# Minibinder design against TsaE

The target was the tRNA threonylcarbamoyladenosine biosynthesis protein TsaE.

Target sequence: MPRFETALHFPDAEATAAFGRRLASLLAPGDVVLLSGPIGAGKSHLARACIAARLEVEGRVEDIPSPTFTLVQVYEVAGCEIWHADLYRLTHSDELVELGLEDAFASAICLIEWPDRLGDLAPAGALSIALSAAPDDSRTARLSSDDPRWAARLDGGTP

Starting binder sequence: RRLRIRAYRLLLDFPPTDAEIAELRRAFPGPFRVREERRGGRIDRLVLEGDDYTVEIDDPRLARRR

Computed backbone of the complex, before any changes:
């Protein structure tokens, strides 16, 4: 049973992006965010908004590409690495070691799409965000973690 | 200032196939040049050079030889 659980409603894609920008201000190296939900639920939109907000300090990128083809894309911002991974195409868990994801969990900010592919390598204390879409383009996000400190972090805005 | 993205892809053979190049063009929008980097006579990195960003694509198994 998770130590922290809540639900948010995003009436449109901009609300999803706004939450991604809010997460960007909260996250620190060693934080892992696990993004689950079906194709089209807004996982990549949220992740790209988070990355774009942190990149804005050093410049702006108008279009941040998806890591679906590459599996992992790494951004360096103010001495911190942000790892964006899409594990949909991952076929075997030992490939995670080849990609360097396990080490990144300890040292970088990690945004992981399709996290069920992590299996037992999913880090304890990660923030899980399960997105679902409604026919009216709204989204529900269910946030949970075994680390209860996420409640205060999300409410107070400090990492 | 131009954004630099490091990317890791398993199973990308060097030189990449036409199908892999087509996937790259779909994944990274905008016009870009593809440049190959060599180490010890082998291609071990692709560099996509575009107007807004540069992407360096490694297979991490090959990058250990750099």
């Amino acid at each position: 049973m998770p130590r922290f659980e809540t639900a948010l409603h995003f009436p449109d894609a901009e609300a999803t992006a706004a939450f991604g920008r809010r997460l960007a201000s909260l996250l620190a190296p060693g934080d892992v965010v696990l993004l689950s939900g079906p194709i089209g639920a807004g996982k990549s939109h949220l992740a790209r908004a988070c990355i774009a907000a942190r990149l804005e300090v050093e410049g702006r990128v108008e279009d941040i590409p998806s890591p679906t083809f590459t599996l992992v894309q790494v951004y360096e911002v103010a001495g911190c690495e942000i790892w964006h991974a899409d594990l949909y195409r991952l076929t075997h868990s030992d490939e995670l070691v080849e990609l360097g994801l396990e080490d990144a969990f300890a040292s970088a900010i990690c945004l992981i799409e399709w996290p069920d592919r992590l299996g037992d390598l999913a880090p304890a204390g990660a923030l899980s965000i399960a997105l679902s879409a409604a026919p009216d383009d709204s989204r529900t996000a269910r946030l949970s973690s075994d680390d209860p400190r996420w409640a205060a972090r999300l409410d107070g805005g400090t990492p | 200032r131009r954004l630099r993205i490091r990317a890791y892809r398993l199973l990308l053979d060097f030189p990449p196939t036409d199908a892999e190049i087509a996937e790259l063009r779909r994944a990274f929008p905008g016009p870009f040049r593809v440049r190959e980097e060599r180490r010890g006579g082998r291609i071990d990195r692709l560099v996509l050079e575009g107007d807004d960003y540069t992407v360096e694509i490694d297979d991490p198994r090959l990058a250990r030889r750099r």

All structures and binding effects described here are model predictions, and experiments might show something different.

## The binder's first strand and helix

The first design was I5→L + A27→L. In the starting binder, which served as the template, strand residue I5 lay against target P65, Q73 and Y75, while helix residue A27 only grazed target P65, S66 and F69. The pair was predicted to bind much more weakly. The complex could not be modelled reliably, so the contacts offered no explanation, and neither replacement could be singled out.

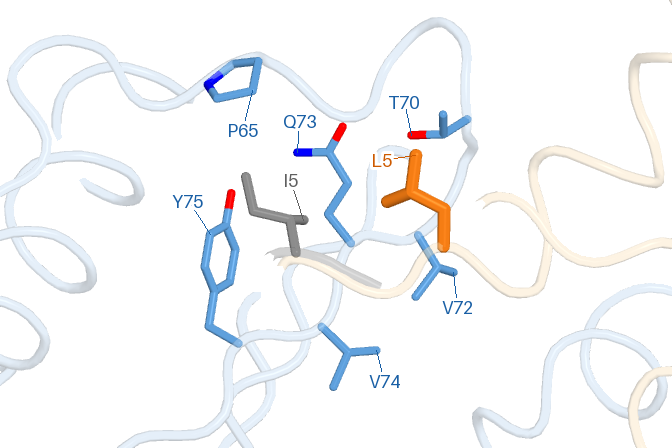
I5→L laid onto the template's pose near target P65, Q73 and Y75, with the old side chain gray, the new one orange and target residues blue. Throughout, dashed lines are the polar contacts of just the one model drawn; the text follows the consensus of the predictions, so the two can differ.

E23→V + A27→F changed two helix positions. Binder E23 had touched target F69 and formed a salt bridge with target R89, whereas A27 had made little contact. The predicted effect was negative, and the binding mode was uncertain. Either losing the charge pair or adding a bulky ring could have been responsible.

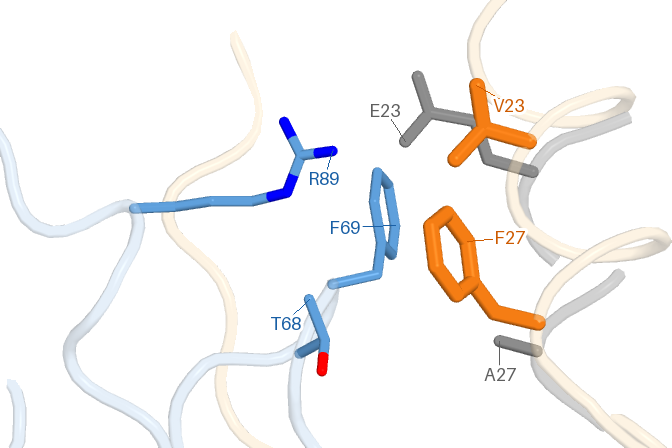
E23→V + A27→F beside target T68, F69 and R89.

A27→Q changed only the alanine lying just within reach of target P65, S66 and F69. This design was predicted to bind more tightly and became the template. The glutamine hydrogen-bonded to the backbone of target S66, F69 and T70 and to the side chains of T70 and Q73, while binder L12 gained contact with F69. An amide can both donate and accept hydrogen bonds, which probably suited the exposed polar groups of this target loop.

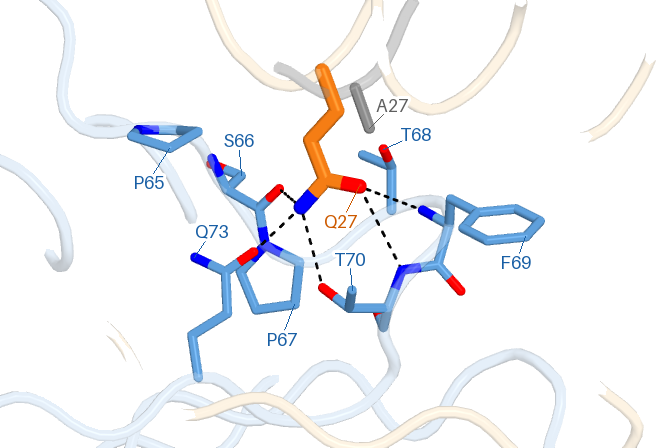
A27→Q with the target loop from P65 to T70 and nearby Q73.

L3→E placed an acid on the first strand, where leucine had rested against target L55 and Y75. The result was a large predicted loss. The glutamate formed a salt bridge with target R60 but also lay against target E62. Repulsion between the acids, together with the lost hydrophobic contacts, likely outweighed the new charge pair.

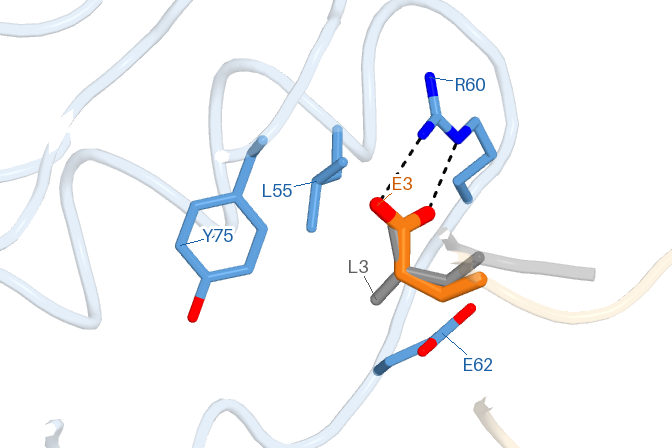
L3→E among target L55, R60, E62 and Y75.

E20→G removed a helix side chain that had leaned on target F69. It was predicted to be deleterious. Glycine kept no consistent contact with the target, and its flexibility may also have destabilized the helix.

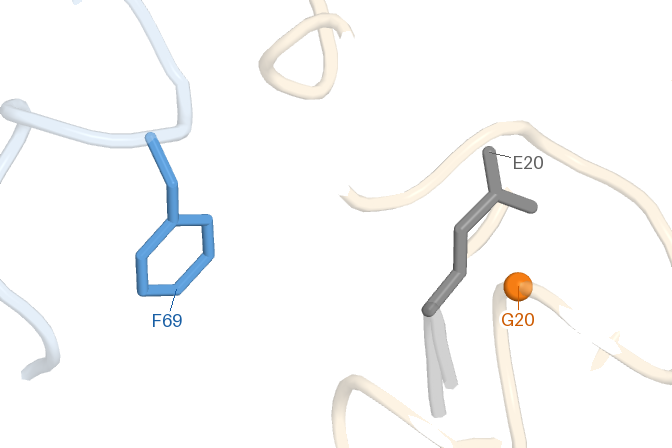
E20→G next to target F69.

## The target's acidic helix and strand edge

R61→K kept the positive charge of a binder loop residue that had formed salt bridges with target E95 and E98. The design was predicted to bind much more weakly. No dependable placement emerged to show why. Charge alone was apparently insufficient, and arginine's reach or its broad, flat guanidinium group may have mattered.

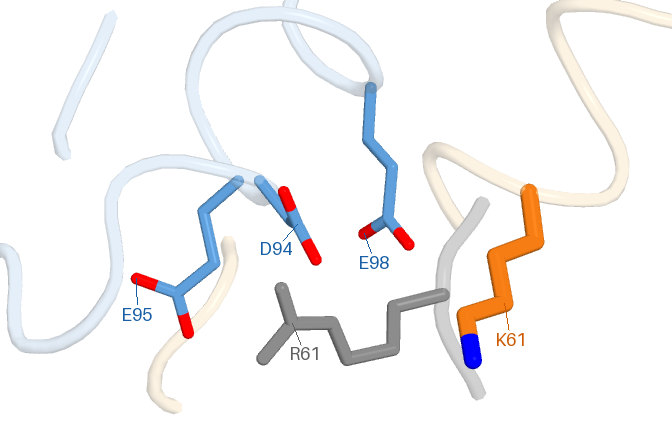
R61→K near target D94, E95 and E98.

L10→N + Q27→L made one site polar and another nonpolar. Binder loop residue L10 had nestled against target L71, E95 and L99, and Q27 had supplied the hydrogen bonds around target T70. The predicted effect was strongly negative. The asparagine only brushed target T91 and E95, the new leucine met F69 without hydrogen bonding, and binder L12 lost contact with F69. New contacts from binder R4 to target E76 and from binder P29 to target D63 evidently did not compensate. Both replacements plausibly contributed.

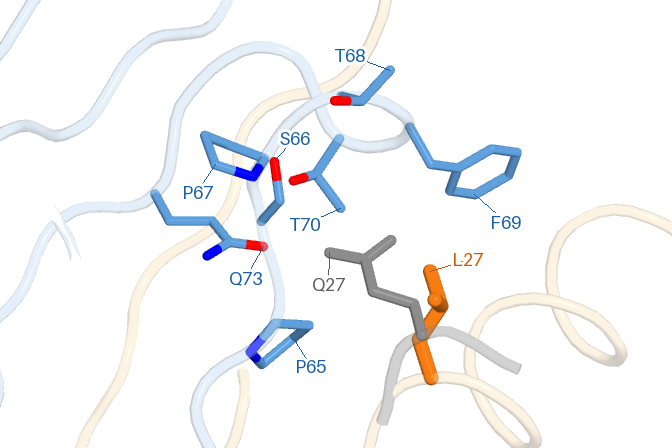
Q27→L with target S66, F69, T70 and Q73.

R6→Y altered a strand residue that had paired with target V74 through the backbone, touched that valine, and formed a salt bridge with target E81. A large loss was predicted, and the binder's position on the target was unclear. Tyrosine cannot supply the charge pair, which was one possible cause.

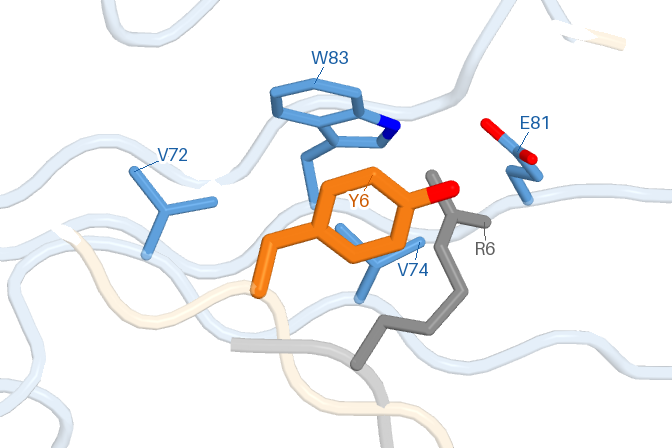
R6→Y beside target V72, V74, E81 and W83.

R9→S shortened the residue at the end of the first strand. The arginine had touched target F69 and hydrogen-bonded to its backbone, and in the starting binder it had sat near target R89. This design was predicted to bind much more tightly and became the template, carrying Q27 with it. Serine lay against target T70, and binder L11 now reached target F69, L71 and R89. Removing a long, positive side chain probably relieved repulsion and let the adjoining binder loop settle closer.

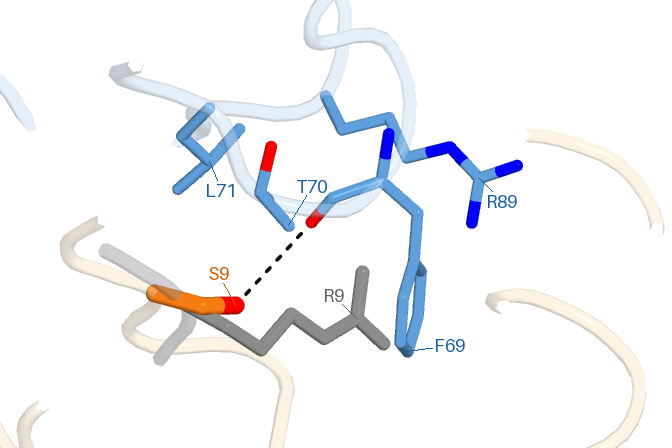
R9→S with target F69, T70, L71 and R89.

R61→N put a short, neutral amide in place of the arginine, which in this template formed a salt bridge with target E98. The predicted effect was negative. Asparagine scarcely reached E98. Taken with the lysine result, this suggested a preference for arginine's particular length and shape.

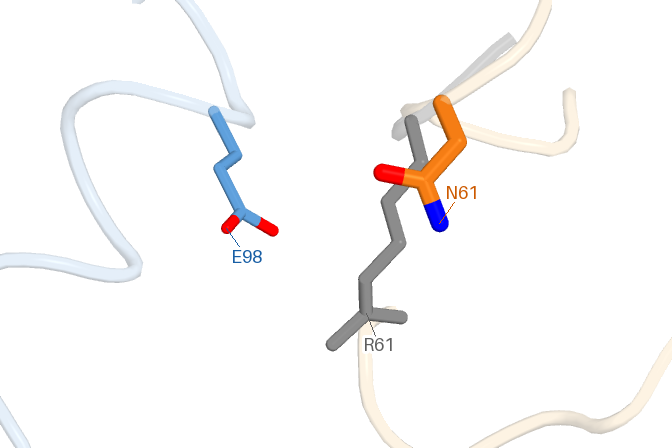
R61→N opposite target E98.

Y8→Q + R64→M combined a strand replacement with one near the binder's C terminus. Y8 had paired with the backbone of target V72 and contacted V72, V74 and W83, while R64 had only skimmed target E98. The combination was predicted to be neutral, and the template was kept. Glutamine preserved the backbone pairing and touched target L99, methionine made no lasting contact, and binder R61 lost its salt bridge with E98. The backbone at position 8 may therefore have mattered more than the ring, and the salt bridge alone seemed not to explain the value of R61.

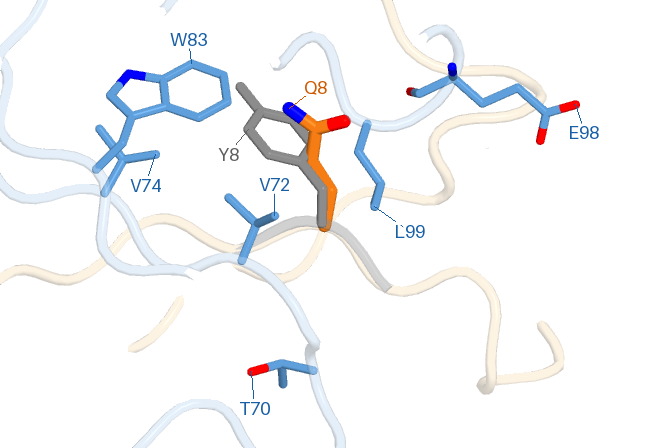
Y8→Q among target V72, V74, W83 and L99.

R6→Q + L24→G replaced both the arginine that had engaged target V74 and E81 and a helix leucine that had touched target F69. It was predicted to be strongly deleterious. With no trustworthy model of the complex, the cause stayed open: a lost salt bridge, lost hydrophobic contact and a less stable helix were all possible.

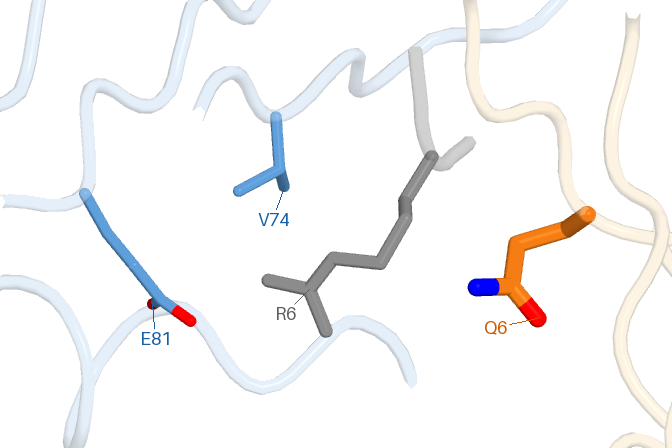
R6→Q laid onto the template's pose beside target V74 and E81.

## The target loop from R60 to L71

L24→R introduced a charge where the binder's helix leucine had met target F69. The outcome was a large predicted loss. Arginine still touched F69, but binder L12 and E20 no longer did, and binder E23 lost its salt bridge with target R89. Binder S9, L10 and Q27 gained contacts with target T70, L71 and F69, respectively. The long, charged side chain likely disturbed the arrangement around the phenylalanine more than those additions could offset.

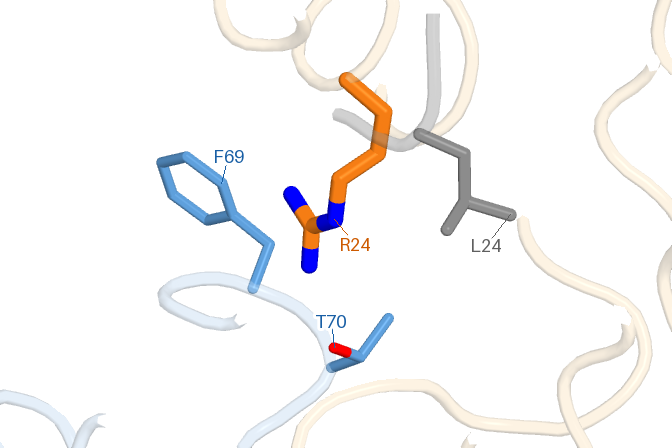
L24→R beside target F69 and T70.

F28→Q exchanged the aromatic ring just after the binder's helix for an amide. The ring had lain against target P65, T70 and Q73. The design was predicted to bind more weakly. The new glutamine hydrogen-bonded to the backbone of target S66, while binder Q27 lost that same bond and its contacts with S66 and P67. Although binder P29 and I57 gained contacts, the replacement seemed to sacrifice useful packing merely to move a hydrogen bond between neighbors.

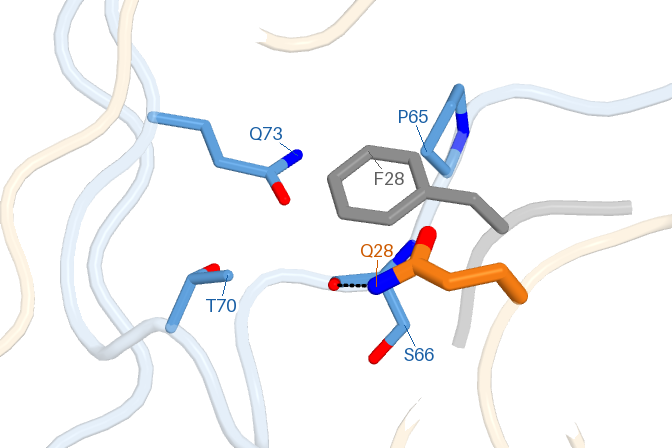
F28→Q with target P65, S66, T70 and Q73.

Q27→R + R61→Y changed the glutamine bonded to target S66, F69, T70 and Q73, along with the arginine paired with target E98. A loss was predicted. Binder R27 touched target T68 but made none of the former hydrogen bonds, and Y61 met E98 without a salt bridge. Polar interactions disappeared at both sites, so their shares of the loss could not be separated.

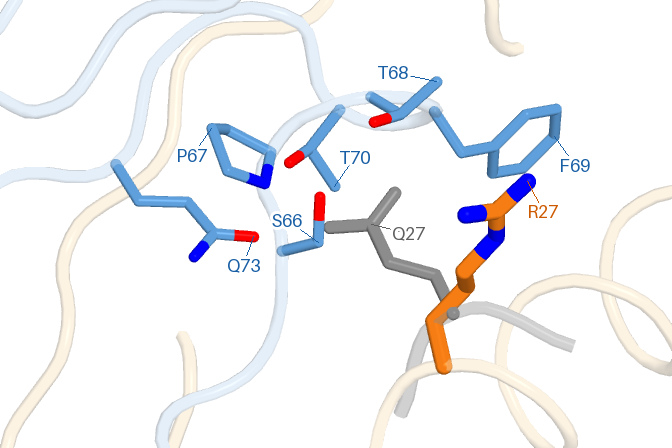
Q27→R near target S66, T68, F69, T70 and Q73.

F28→L kept a hydrophobic side chain at the site facing target P65, T70 and Q73. It was predicted to be deleterious. Of these, leucine reached only P65. Binder L10 gained contact with target L71, but Q27 again lost its hold on target S66, and E23 lost its salt bridge. Both replacements of F28 suggested that the broad ring filled this site and helped position Q27.

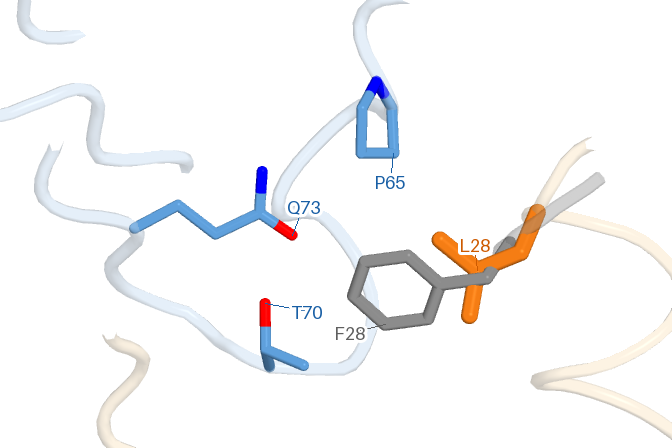
F28→L against target P65, T70 and Q73.

L12→I + D52→L altered two binder loops. L12 had touched target F69, while D52 had no persistent partner on the target. The pair was predicted to be beneficial and became the template. Isoleucine retained the F69 contact, and L52 rested against target D63 and made a hydrogen bond from its backbone to target R60. Binder Q27 also gained packing against target T70. Replacing an acid near D63 may have let that loop approach, although neither replacement was tested alone.

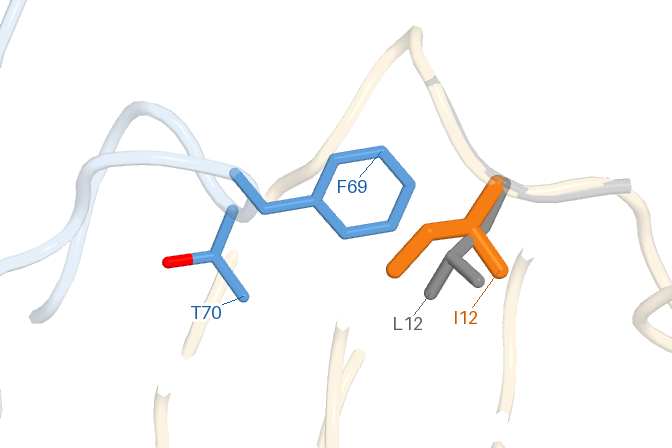
L12→I beside target F69 and T70.

Q27→L, now on its own, removed the amide that had hydrogen-bonded to target S66, F69, T70 and Q73. The predicted effect was negative. Leucine made only a nonpolar contact with F69. Because the two side chains are similar in size, the comparison supported hydrogen bonding as the source of glutamine's advantage.

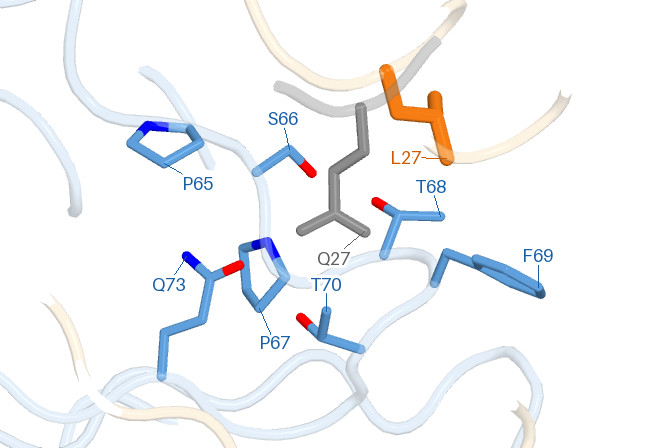
Q27→L with the target loop from P65 to T70 and nearby Q73.

## The strand pairing at target V74

R6→W placed a large aromatic group where arginine had contacted target V74 and formed a salt bridge with target E81. The design was predicted to bind more weakly. Tryptophan preserved both the backbone pairing and the contact with V74, but the salt bridge was gone, and binder Q27 lost its packing against target T70. Every replacement tried at position 6 removed the positive charge and came with a predicted loss, consistent with a role for the E81 pairing.

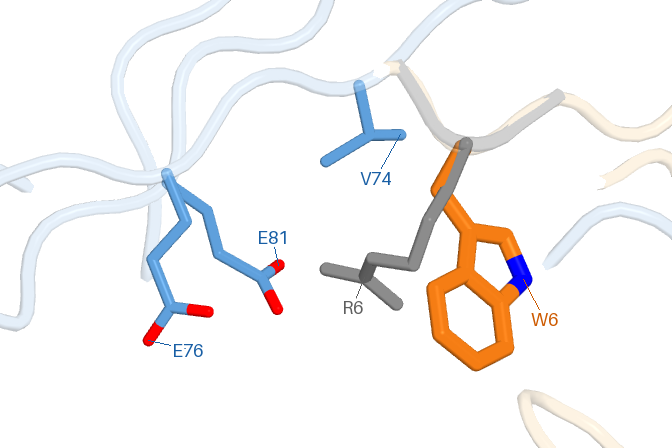
R6→W near target V74, E76 and E81.

## The interface as a whole

The best design overall carried R9→S + L12→I + A27→Q + D52→L. It was predicted to bind much more tightly than the starting binder, and its interface was modelled with confidence.

Final binder sequence: RRLRIRAYSLLIDFPPTDAEIAELRRQFPGPFRVREERRGGRIDRLVLEGDLYTVEIDDPRLARRR

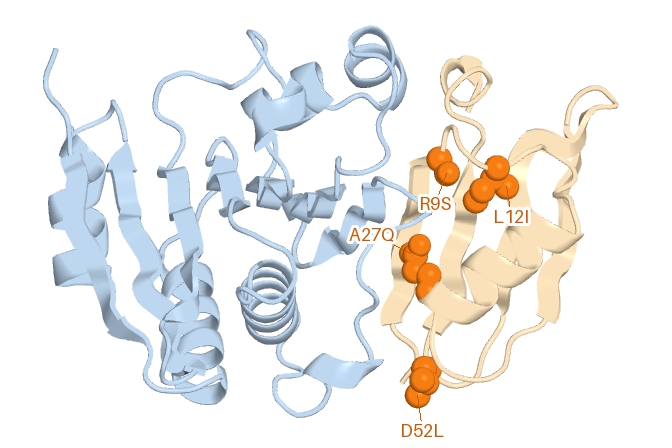
The whole final complex, with the target pale blue, the binder pale orange and side chains that differ from the start as orange spheres.

The predictions favored a binder whose first strand paired with target V72 and V74 through the backbone of positions 8 and 6. Along that strand, they favored hydrophobic side chains at 3 and 5, arginine at 6 facing target E81, and a small, neutral serine at 9 near target R89. The side chain at 8 appeared more tolerant.

Against the target loop, the preferred binder residues were glutamine at 27 for hydrogen bonding and phenylalanine at 28 for packing. Binder L11, I12, E20, E23 and L24 surrounded target F69. Binder L10 faced the target's acidic helix, and arginine remained preferred at 61, although it was not among the final model's main contacts. Leucine at 52 extended the interface toward target R60 and D63, with support only in combination with I12.

The predictions disfavored an acid at binder position 3, arginine at 9 or 24, glycine in the contacting helix, loss of the charge at 6, and replacements that gave up the amide at 27 or the ring at 28.